A nanobody against a copper-binding protein, mutation by mutation

The surface this nanobody covers on its target, a copper-binding protein from an Acidobacteriota bacterium, combines a proline-rich N-terminal stretch, strands bearing methionines, glutamates and tryptophan, and a lysine-tipped turn. All structures and binding effects here come from prediction, not measurement.

Target sequence: MGPPGYPPPVMNQPYPATGIVVLINRQEGWIEINHDEIKGLMPAMQMEFWVKDKALLDNAKAGDRVDFTIIETPKGEYLTELRRATSNSPSP

Starting nanobody: QVQLQESGGGLVQAGGSLRLSCAASGGTTFFRTMAWFRQAPGKAREFAAGISTYYGITDYEDSVKGRFTISRDNAKNTMYLQMNSLKPEDTAVYYCAASYRFFELDFDPEEKYKYWGKGTQVTVSS

Predicted starting complex, target first:
């Protein structure tokens, strides 16, 4: 079974996600993100995501808050969209 | 810190059996894919068996298929390798590998696995 309370992923559908970039490896084509919960898929955690297009990794750097999209496939999940989030946190 | 610890290695005569265990501890330990790799003396490390979560899809290197069985106990965060009909060529250090990434195909590239144990020696004598 996967993470408690999360079903198997739906293949080839986009999952929107958010998080803080931890590390980028442009040569190998992956990005490690401390991400918020990805609804229907997994809880908040830190893990790496491979990109379909390495040029996407130029859109962010370590420490950035990002919005991104992943797609689950039988060969692994891939990050298909990545952009810096604008800082817009309301104060209580 | 996530840690992987192998156990169950040792010396066994050809035709015998061993059961390896890989226990995961520390941090978030619900790995979505796990595998065993092995490194024989003087050789590159190679894939032996892999298992994904959810449906339990497995894959095996051809030389171990039918003799080795990978399995997983998610409640204990433990993966196993049952090795039967052992041959001297199975002599190697066996490594547990794990990934948070989900995949059900192409288990063999080492770069898919971020977390690795230190290995356990298996020696199969004639």
């Amino acid at each position: 079974m996967g993470p408690p309370g999360y079903p198997p992923p739906v293949m080839n559908q986009p999952y929107p996600a958010t998080g803080i970039v931890v590390l980028i490896n442009r040569q190998e084509g992956w990005i490690e993100i401390n991400h918020d919960e990805i609804k229907g898929l997994m809880p908040a955690m830190q893990m790496e995501f491979w990109v379909k297009d390495k040029a996407l990794l130029d859109n962010a750097k370590a420490g950035d808050r990002v919005d991104f999209t992943i797609i689950e496939t039988p060969k692994g999940e891939y990050l298909t969209e990545l952009r810096r989030a604008t800082s817009n946190s309301p104060s209580p | 810190q996530v840690q992987l610890q192998e156990s169950g290695g040792g010396l066994v005569q050809a035709g015998g059996s061993l059961r390896l265990s890989c226990a995961a501890s520390g941090g978030t330990t619900f790995f979505r894919t796990m595998a065993w790799f092995r490194q024989a003396p003087g050789k590159a490390r190679e894939f032996a068996a892999g298992i994904s979560t959810y449906y339990g899809i497995t894959d095996y290197e051809d030389s171990v298929k039918g003799r080795f069985t990978i399995s997983r106990d998610n409640a204990k965060n433990t993966m196993y390798l049952q090795m039967n009909s052992l041959k001297p060529e199975d002599t190697a250090v066996y490594y547990c590998a794990a990934s948070y990434r989900f995949f059900e195909l192409d288990f063999d590239p080492e770069e898919k696995y971020k977390y690795w144990g230190k290995g356990t020696q298996v020696t199969v004598s004639s």

Numbering runs sequentially along each chain, without an antibody numbering scheme. In the starting model, the binder's CDR1 lays F30 against the target's P3, P43 and M45, while CDR2 follows the N-terminus. CDR3 reaches from the target's M45 and M47 past W50 to the turn at P74 and K75. Mutations are always in the binder, and the partners they contact belong to the target. Each trial modifies the template, meaning the best design so far.

Trial 1 makes Y54→H, S99→N and Y100→D. Versus the template, this variant is predicted to be the far weaker binder. Y54 in CDR2 normally lies along G2 and P7 to P9, Y100 in CDR3 covers M45 and M47, and S99 only grazes E48. The variant has no reliable pose. A carboxylate is plausibly a poor partner for greasy methionines, though the mutations share the blame.

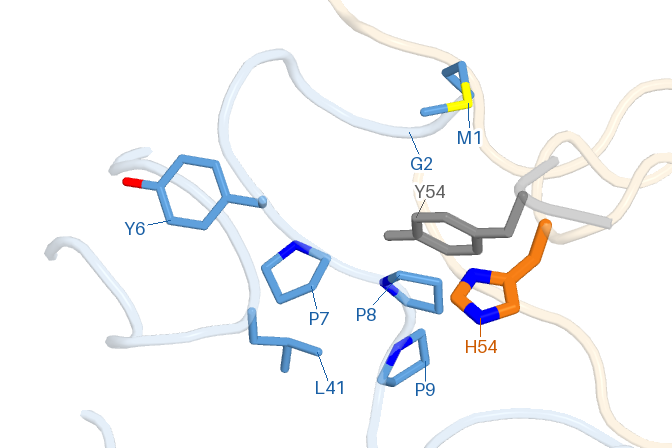
Y54→H overlaid on the template's pose near G2 and P7 to P9, with the old side chain gray, the new one orange and target residues blue. Only one of the repeated predictions is pictured each time, with dashes for its possible hydrogen bonds; a bond that most other predictions lack is treated as absent in the text.

Trial 2 combines R101→F, E111→L and K112→Q, all in CDR3. Here's the takeaway: predicted binding deteriorates sharply. In the template, R101 rests against E48 and W50, E111 touches W50, and K112 hydrogen-bonds to the K75 backbone. No convincing complex emerges. Removing positive charges near an acidic surface may contribute, but there are no new contacts to check.

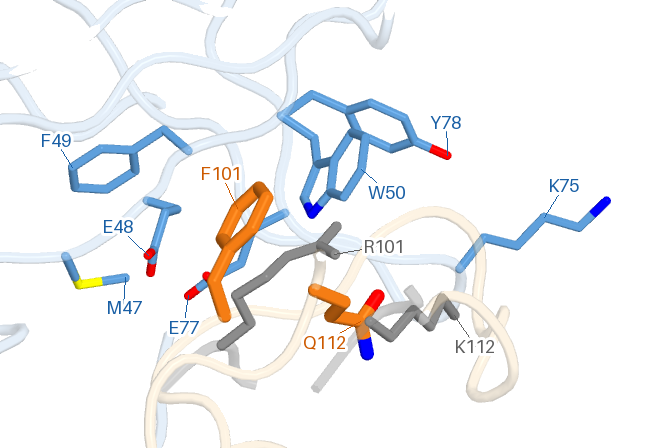
R101→F and K112→Q near the target's E48, W50 and K75.

Trial 3 pairs E104→I with K112→N. The variant's computed affinity is roughly maintained. I104 keeps the main-chain hydrogen bond to P74, which needs no particular side chain, and adds packing on that proline. N112 lets go of the K75 backbone, but R101 picks it up, while T53 loses its hydrogen bonds to M1 and G2. Gains and losses may cancel, and the template stays.

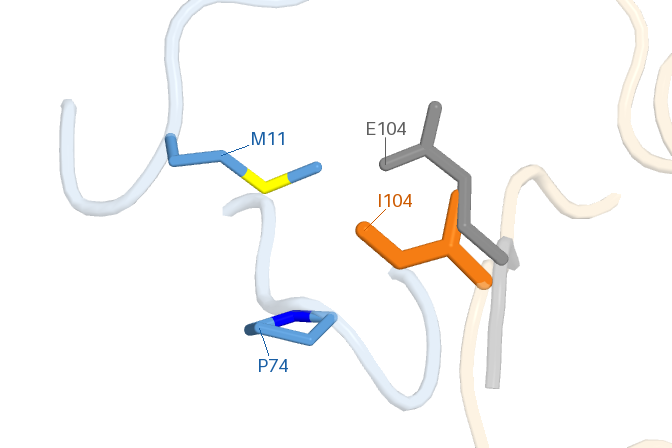
E104→I beside the target's P74 and M11.

Trial 4 brings F102→H and K114→H. Against the template, this is expected to be a much weaker binder. In CDR3, F102 normally packs against P9 and M11, and K114 forms a salt bridge with E32 while leaning on E48. The variant cannot be placed with confidence. Histidine is more polar than phenylalanine and mostly uncharged, so it may fill neither role.

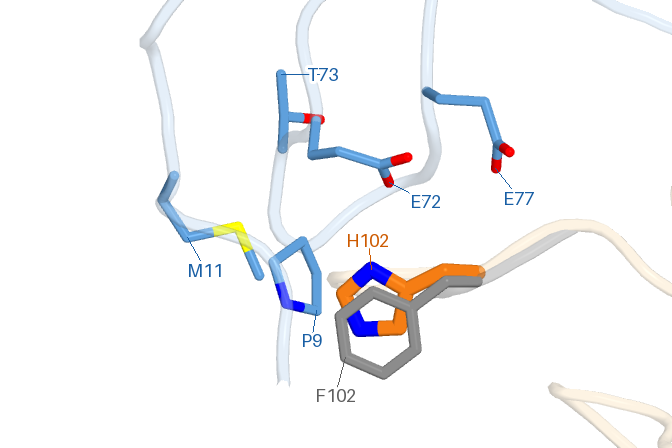
F102→H overlaid on the template's pose near P9 and M11.

Trial 5 tests F30→L, Y55→V and L105→I. The upshot is a steep decline in modelled binding. V55 still touches P8, and I105 preserves leucine's contacts with P74 and K75. L30, however, no longer holds P3, P43 or M45, and although T29 moves onto M45, T53 loosens from the N-terminus. The missing ring at 30 is the likeliest suspect.

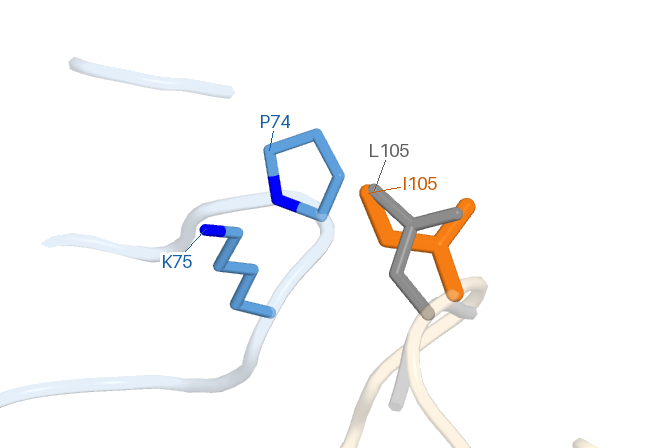
L105→I at the target's P74 and K75.

Trial 6 introduces Y54→F, Y55→P and L105→P. Predicted affinity falls a long way, and no dependable pose remains. The template's tyrosines lie on the proline-rich stretch, and L105 makes a main-chain hydrogen bond with P74. Proline lacks an amide hydrogen and restricts the backbone, so it could distort either loop.

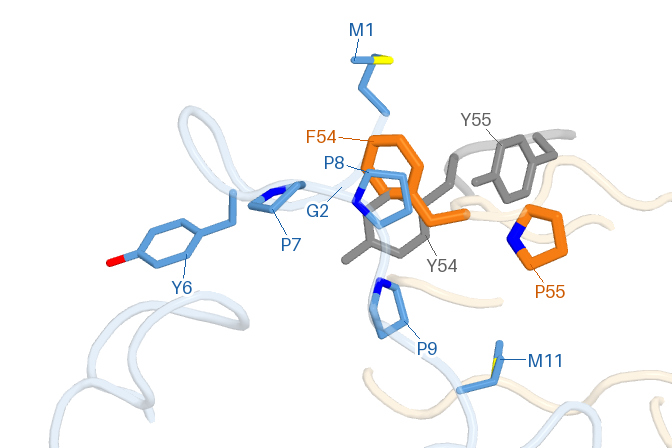
Y54→F and Y55→P overlaid on the template's pose along P7 to P9 and M11.

Trial 7 makes R32→H and Y100→N. Compared with the template, the variant is predicted to bind far more weakly. R32 in CDR1 normally forms salt bridges with E72 and E77, and Y100 covers the methionines. The new pose is too uncertain to read, but histidine lacks arginine's reach and steady charge, and asparagine offers little nonpolar surface.

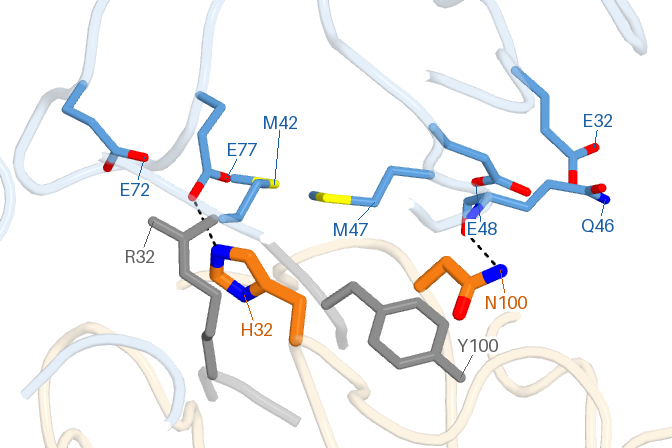
R32→H and Y100→N near the target's M47, E72 and E77.

Trial 8 joins F30→I to Y54→R. The takeaway is that computed binding deteriorates badly. Both of the outgoing rings sit on prolines, F30 on P3 and P43 and Y54 on P7 to P9, and the variant finds no settled position. Flat aromatic faces stack well on proline, which branched or flexible chains may struggle to imitate.

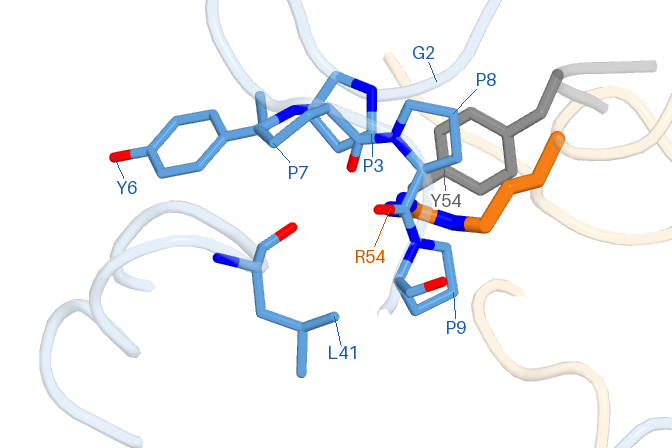
Y54→R overlaid on the template's pose beside G2 and P7 to P9.

Trial 9 combines R32→A, Y55→R and F102→Y. The variant's expected affinity drops steeply, leaving no trustworthy pose. Alanine cannot replace R32's pairing with E72 and E77, arginine puts a charge where Y55 met P8, and tyrosine adds a hydroxyl to the ring beside P9 and M11. Any of these could matter.

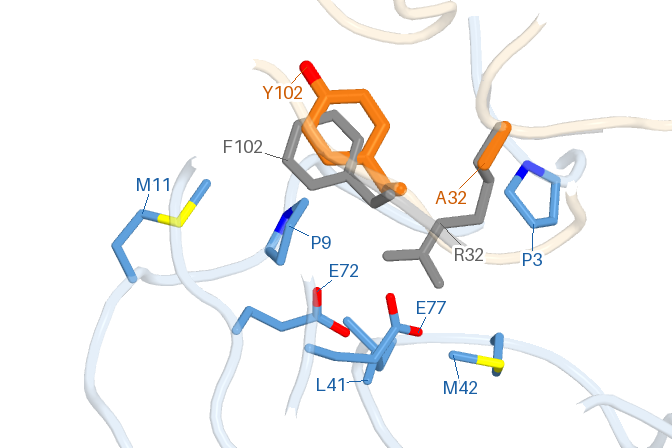
F102→Y and R32→A overlaid on the template's pose near P9, M11, E72 and E77.

Trial 10 pairs Y54→M with E111→G. Versus the template, this is modelled as the much weaker binder. Y54 gives up its ring on the prolines, and E111 gives up the side chain that touched W50. With no credible complex, the cause is unclear, although added flexibility at both sites is a possibility.

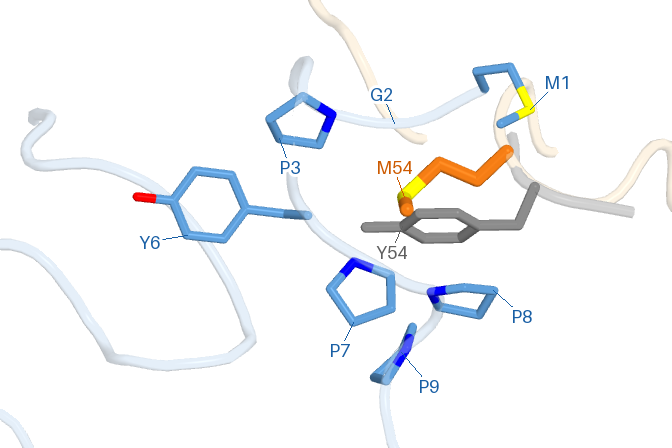
Y54→M overlaid on the template's pose near G2 and P7 to P9.

Trial 11 tests F30→I, R101→S and K112→R. The upshot: predicted binding worsens. I30 touches only G2, abandoning P3, P43 and M45, and T29 shifts onto M45. S101 exchanges packing on E48 and W50 for a hydrogen bond to E77, while R112 keeps the K75 backbone bond and adds packing there. T53 loses its hydrogen bonds and F103 leaves K75, so the losses seem to outweigh the gains.

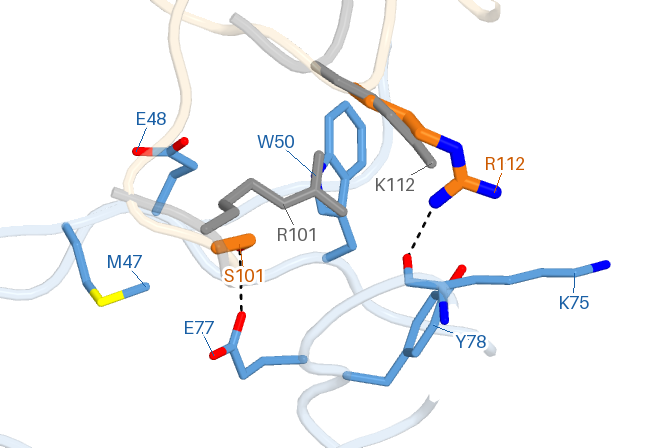
R101→S and K112→R among the target's E48, W50, K75 and E77.

Trial 12 makes R101→S and E111→Y. The variant's computed affinity increases. Where arginine leaned on E48 and W50, S101 hydrogen-bonds to the E48 backbone and to W50. Y111 keeps the W50 contact and extends to E28. A small polar residue plausibly fits closer to the strand, and tyrosine removes a negative charge near glutamates, but neither mutation is tested alone. Elsewhere F30 trades P43 for G2, Y54 gains M1, Y55 gains M11, and T53 loses its hydrogen bonds. Both mutations carry forward into a new template.

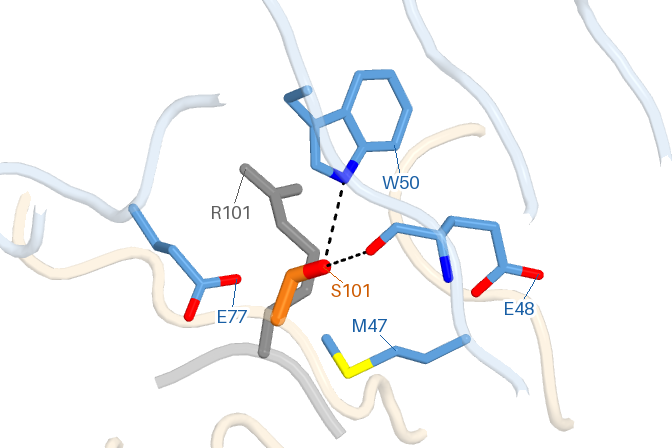
R101→S beside the target's E48 and W50.

Trial 13 brings F30→V and Y100→I. Against the new template, this is predicted to be a far weaker binder. F30 had been resting on G2 and P3, and Y100 on M45 and M47, and without them no reliable pose forms. Both replacements are hydrophobic, suggesting that size or ring shape matters as well as greasiness.

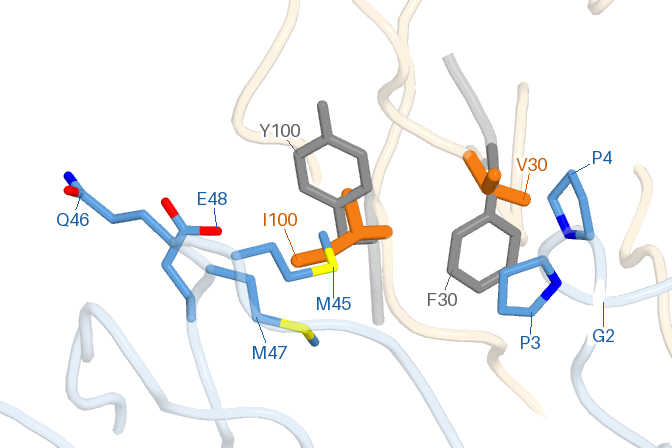
Y100→I and F30→V overlaid on the template's pose near P3, M45 and M47.

Trial 14 introduces Y54→F, K112→L and Y115→V. The takeaway is a large decline in expected binding. F54 retains M1 and G2 but loses P9. L112 packs on W50, as the lysine does in this template, and V115 drops a faint contact with Q46. F30 swaps G2 for P43, F103 gains W50, and K114 leaves W30. These modest shifts do not readily explain so big a loss.

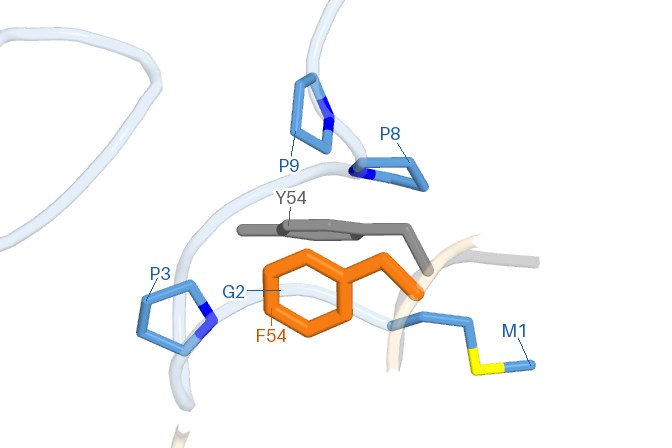
Y54→F near the target's M1, G2 and P9.

Trial 15 pairs F30→Y with R32→M. Modelled affinity decreases greatly. Y30 keeps G2 and P3 and adds hydrogen bonds to the M1 and G2 backbone, but neutral M32 loses the salt bridges to E72 and E77. The binder shifts, bringing F31 onto P3, M42 and P43, pulling Y54 off M1 and G2, and breaking S101's bond to E48. That suggests R32 helps set the binder's position, though the new hydroxyl could also move it.

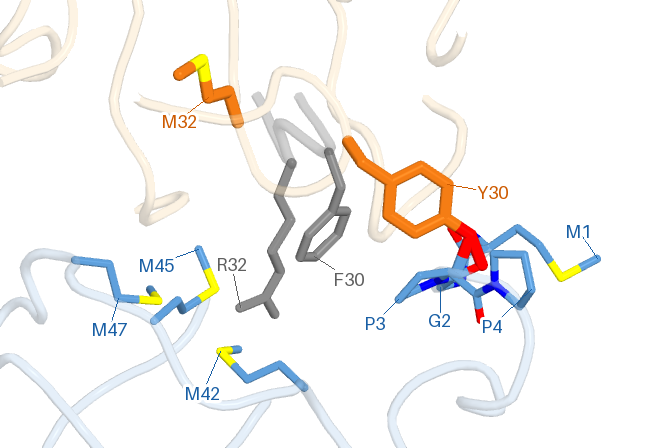
F30→Y and R32→M near the target's M1, G2, P3 and M42.

Trial 16 combines Y54→R, Y111→R and K114→I. Versus the template, the variant is computed to be much the weaker binder. R54 merely brushes M1, giving up G2 and P9, and R111 keeps E28 but loses W50. I114 still packs on W30 and E48 but cannot form the lysine's salt bridge, which in this template goes to E28. S101's bond to E48 gives way to packing, and E104 and L105 loosen from the turn. New contacts from T28 to M45 and Y100 to E48 apparently fail to compensate.

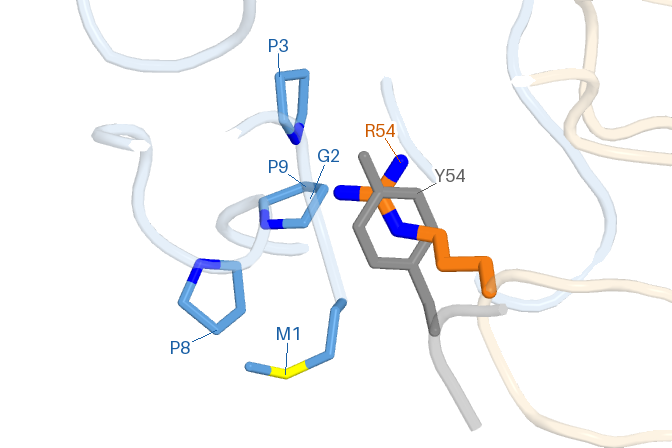
Y54→R beside the target's M1, G2 and P9.

Trial 17 tests F30→L, Y100→S and F103→Q. The upshot: predicted binding deteriorates severely, with no stable placement. F103 only skims W50 and K75 in the template, so suspicion falls more on the rings that covered G2 and P3 and the methionines. Serine in particular is tiny beside tyrosine.

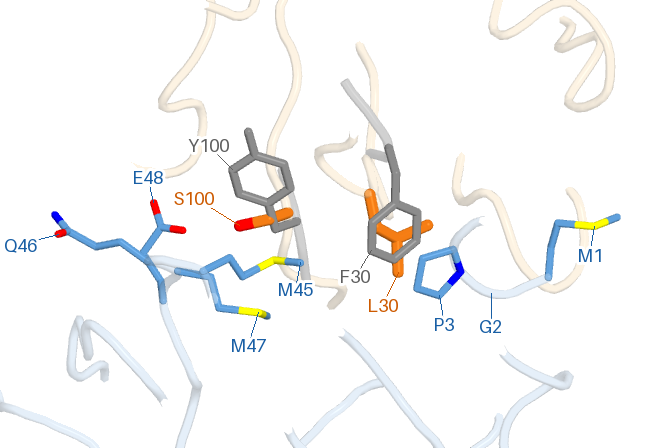
Y100→S and F30→L near the target's P3, M45 and M47.

Trial 18 makes F102→V, E104→R and L105→V. The variant's expected affinity rises. In this template F102 lies on G76 and E77, and V102 releases G76 while keeping both the packing and the main-chain bond with E77. V105 still touches K75. Where E104 simply packed on P74 and K75, R104 packs on E72 and K75, forms a salt bridge with E72, and hydrogen-bonds to the T73 and K75 backbone. R32 gives up E72, while T53 gains M1 and Y54 gains P8. The charge reversal is a tempting explanation, but it is not isolated from the valines. All three mutations are kept.

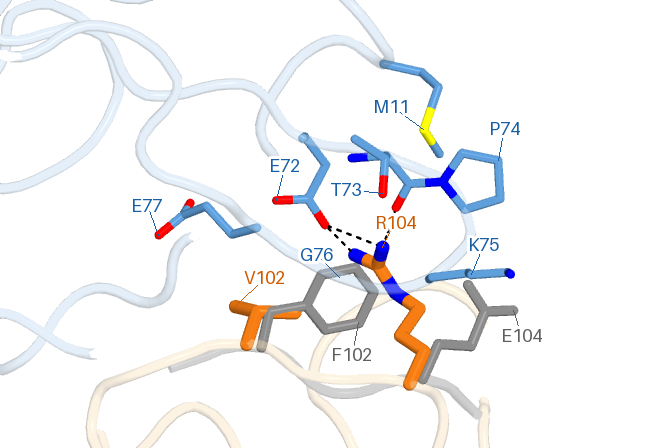
E104→R and F102→V along the target's E72 to E77.

That variant is the overall best, carrying R101→S, F102→V, E104→R, L105→V and E111→Y. It is predicted to bind far better than the starting nanobody, with a confidently modelled interface.

Final nanobody: QVQLQESGGGLVQAGGSLRLSCAASGGTTFFRTMAWFRQAPGKAREFAAGISTYYGITDYEDSVKGRFTISRDNAKNTMYLQMNSLKPEDTAVYYCAASYSVFRVDFDPEYKYKYWGKGTQVTVSS

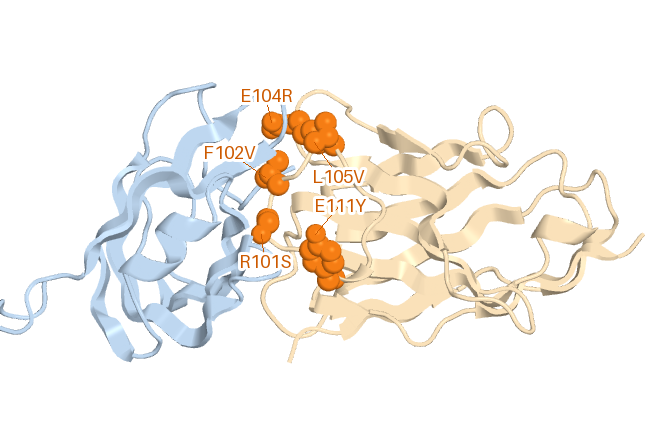
The final complex, with the target pale blue, the binder pale orange and the side chains that differ from the start as orange spheres.

So what does this target want? Every trial changes several residues, so the lessons are inferences. The predictions favor keeping the binder's aromatic rings on the target's prolines and methionines: F30 on P3, P43 and M45, Y54 on G2, P8 and P9, Y55 on M11, and Y100 on M45 and M47. They also favor arginines at binder positions 32 and 104, facing E77 and E72. Along the strand, they favor a small hydrogen-bonding serine at 101 together with tyrosine at 111, flanking the target's W50, and lysine at 114 against W30 and E48. At 102 and 105, valine is enough to hold E77 and K75.

The predictions argue against shrinking the rings at 30 and 100, neutralizing R32, or putting proline into the contacting loops. Even similar-looking replacements deserve caution, since every variant that alters F30, R32, Y54, Y55, Y100 or K114 is predicted to bind worse than its template.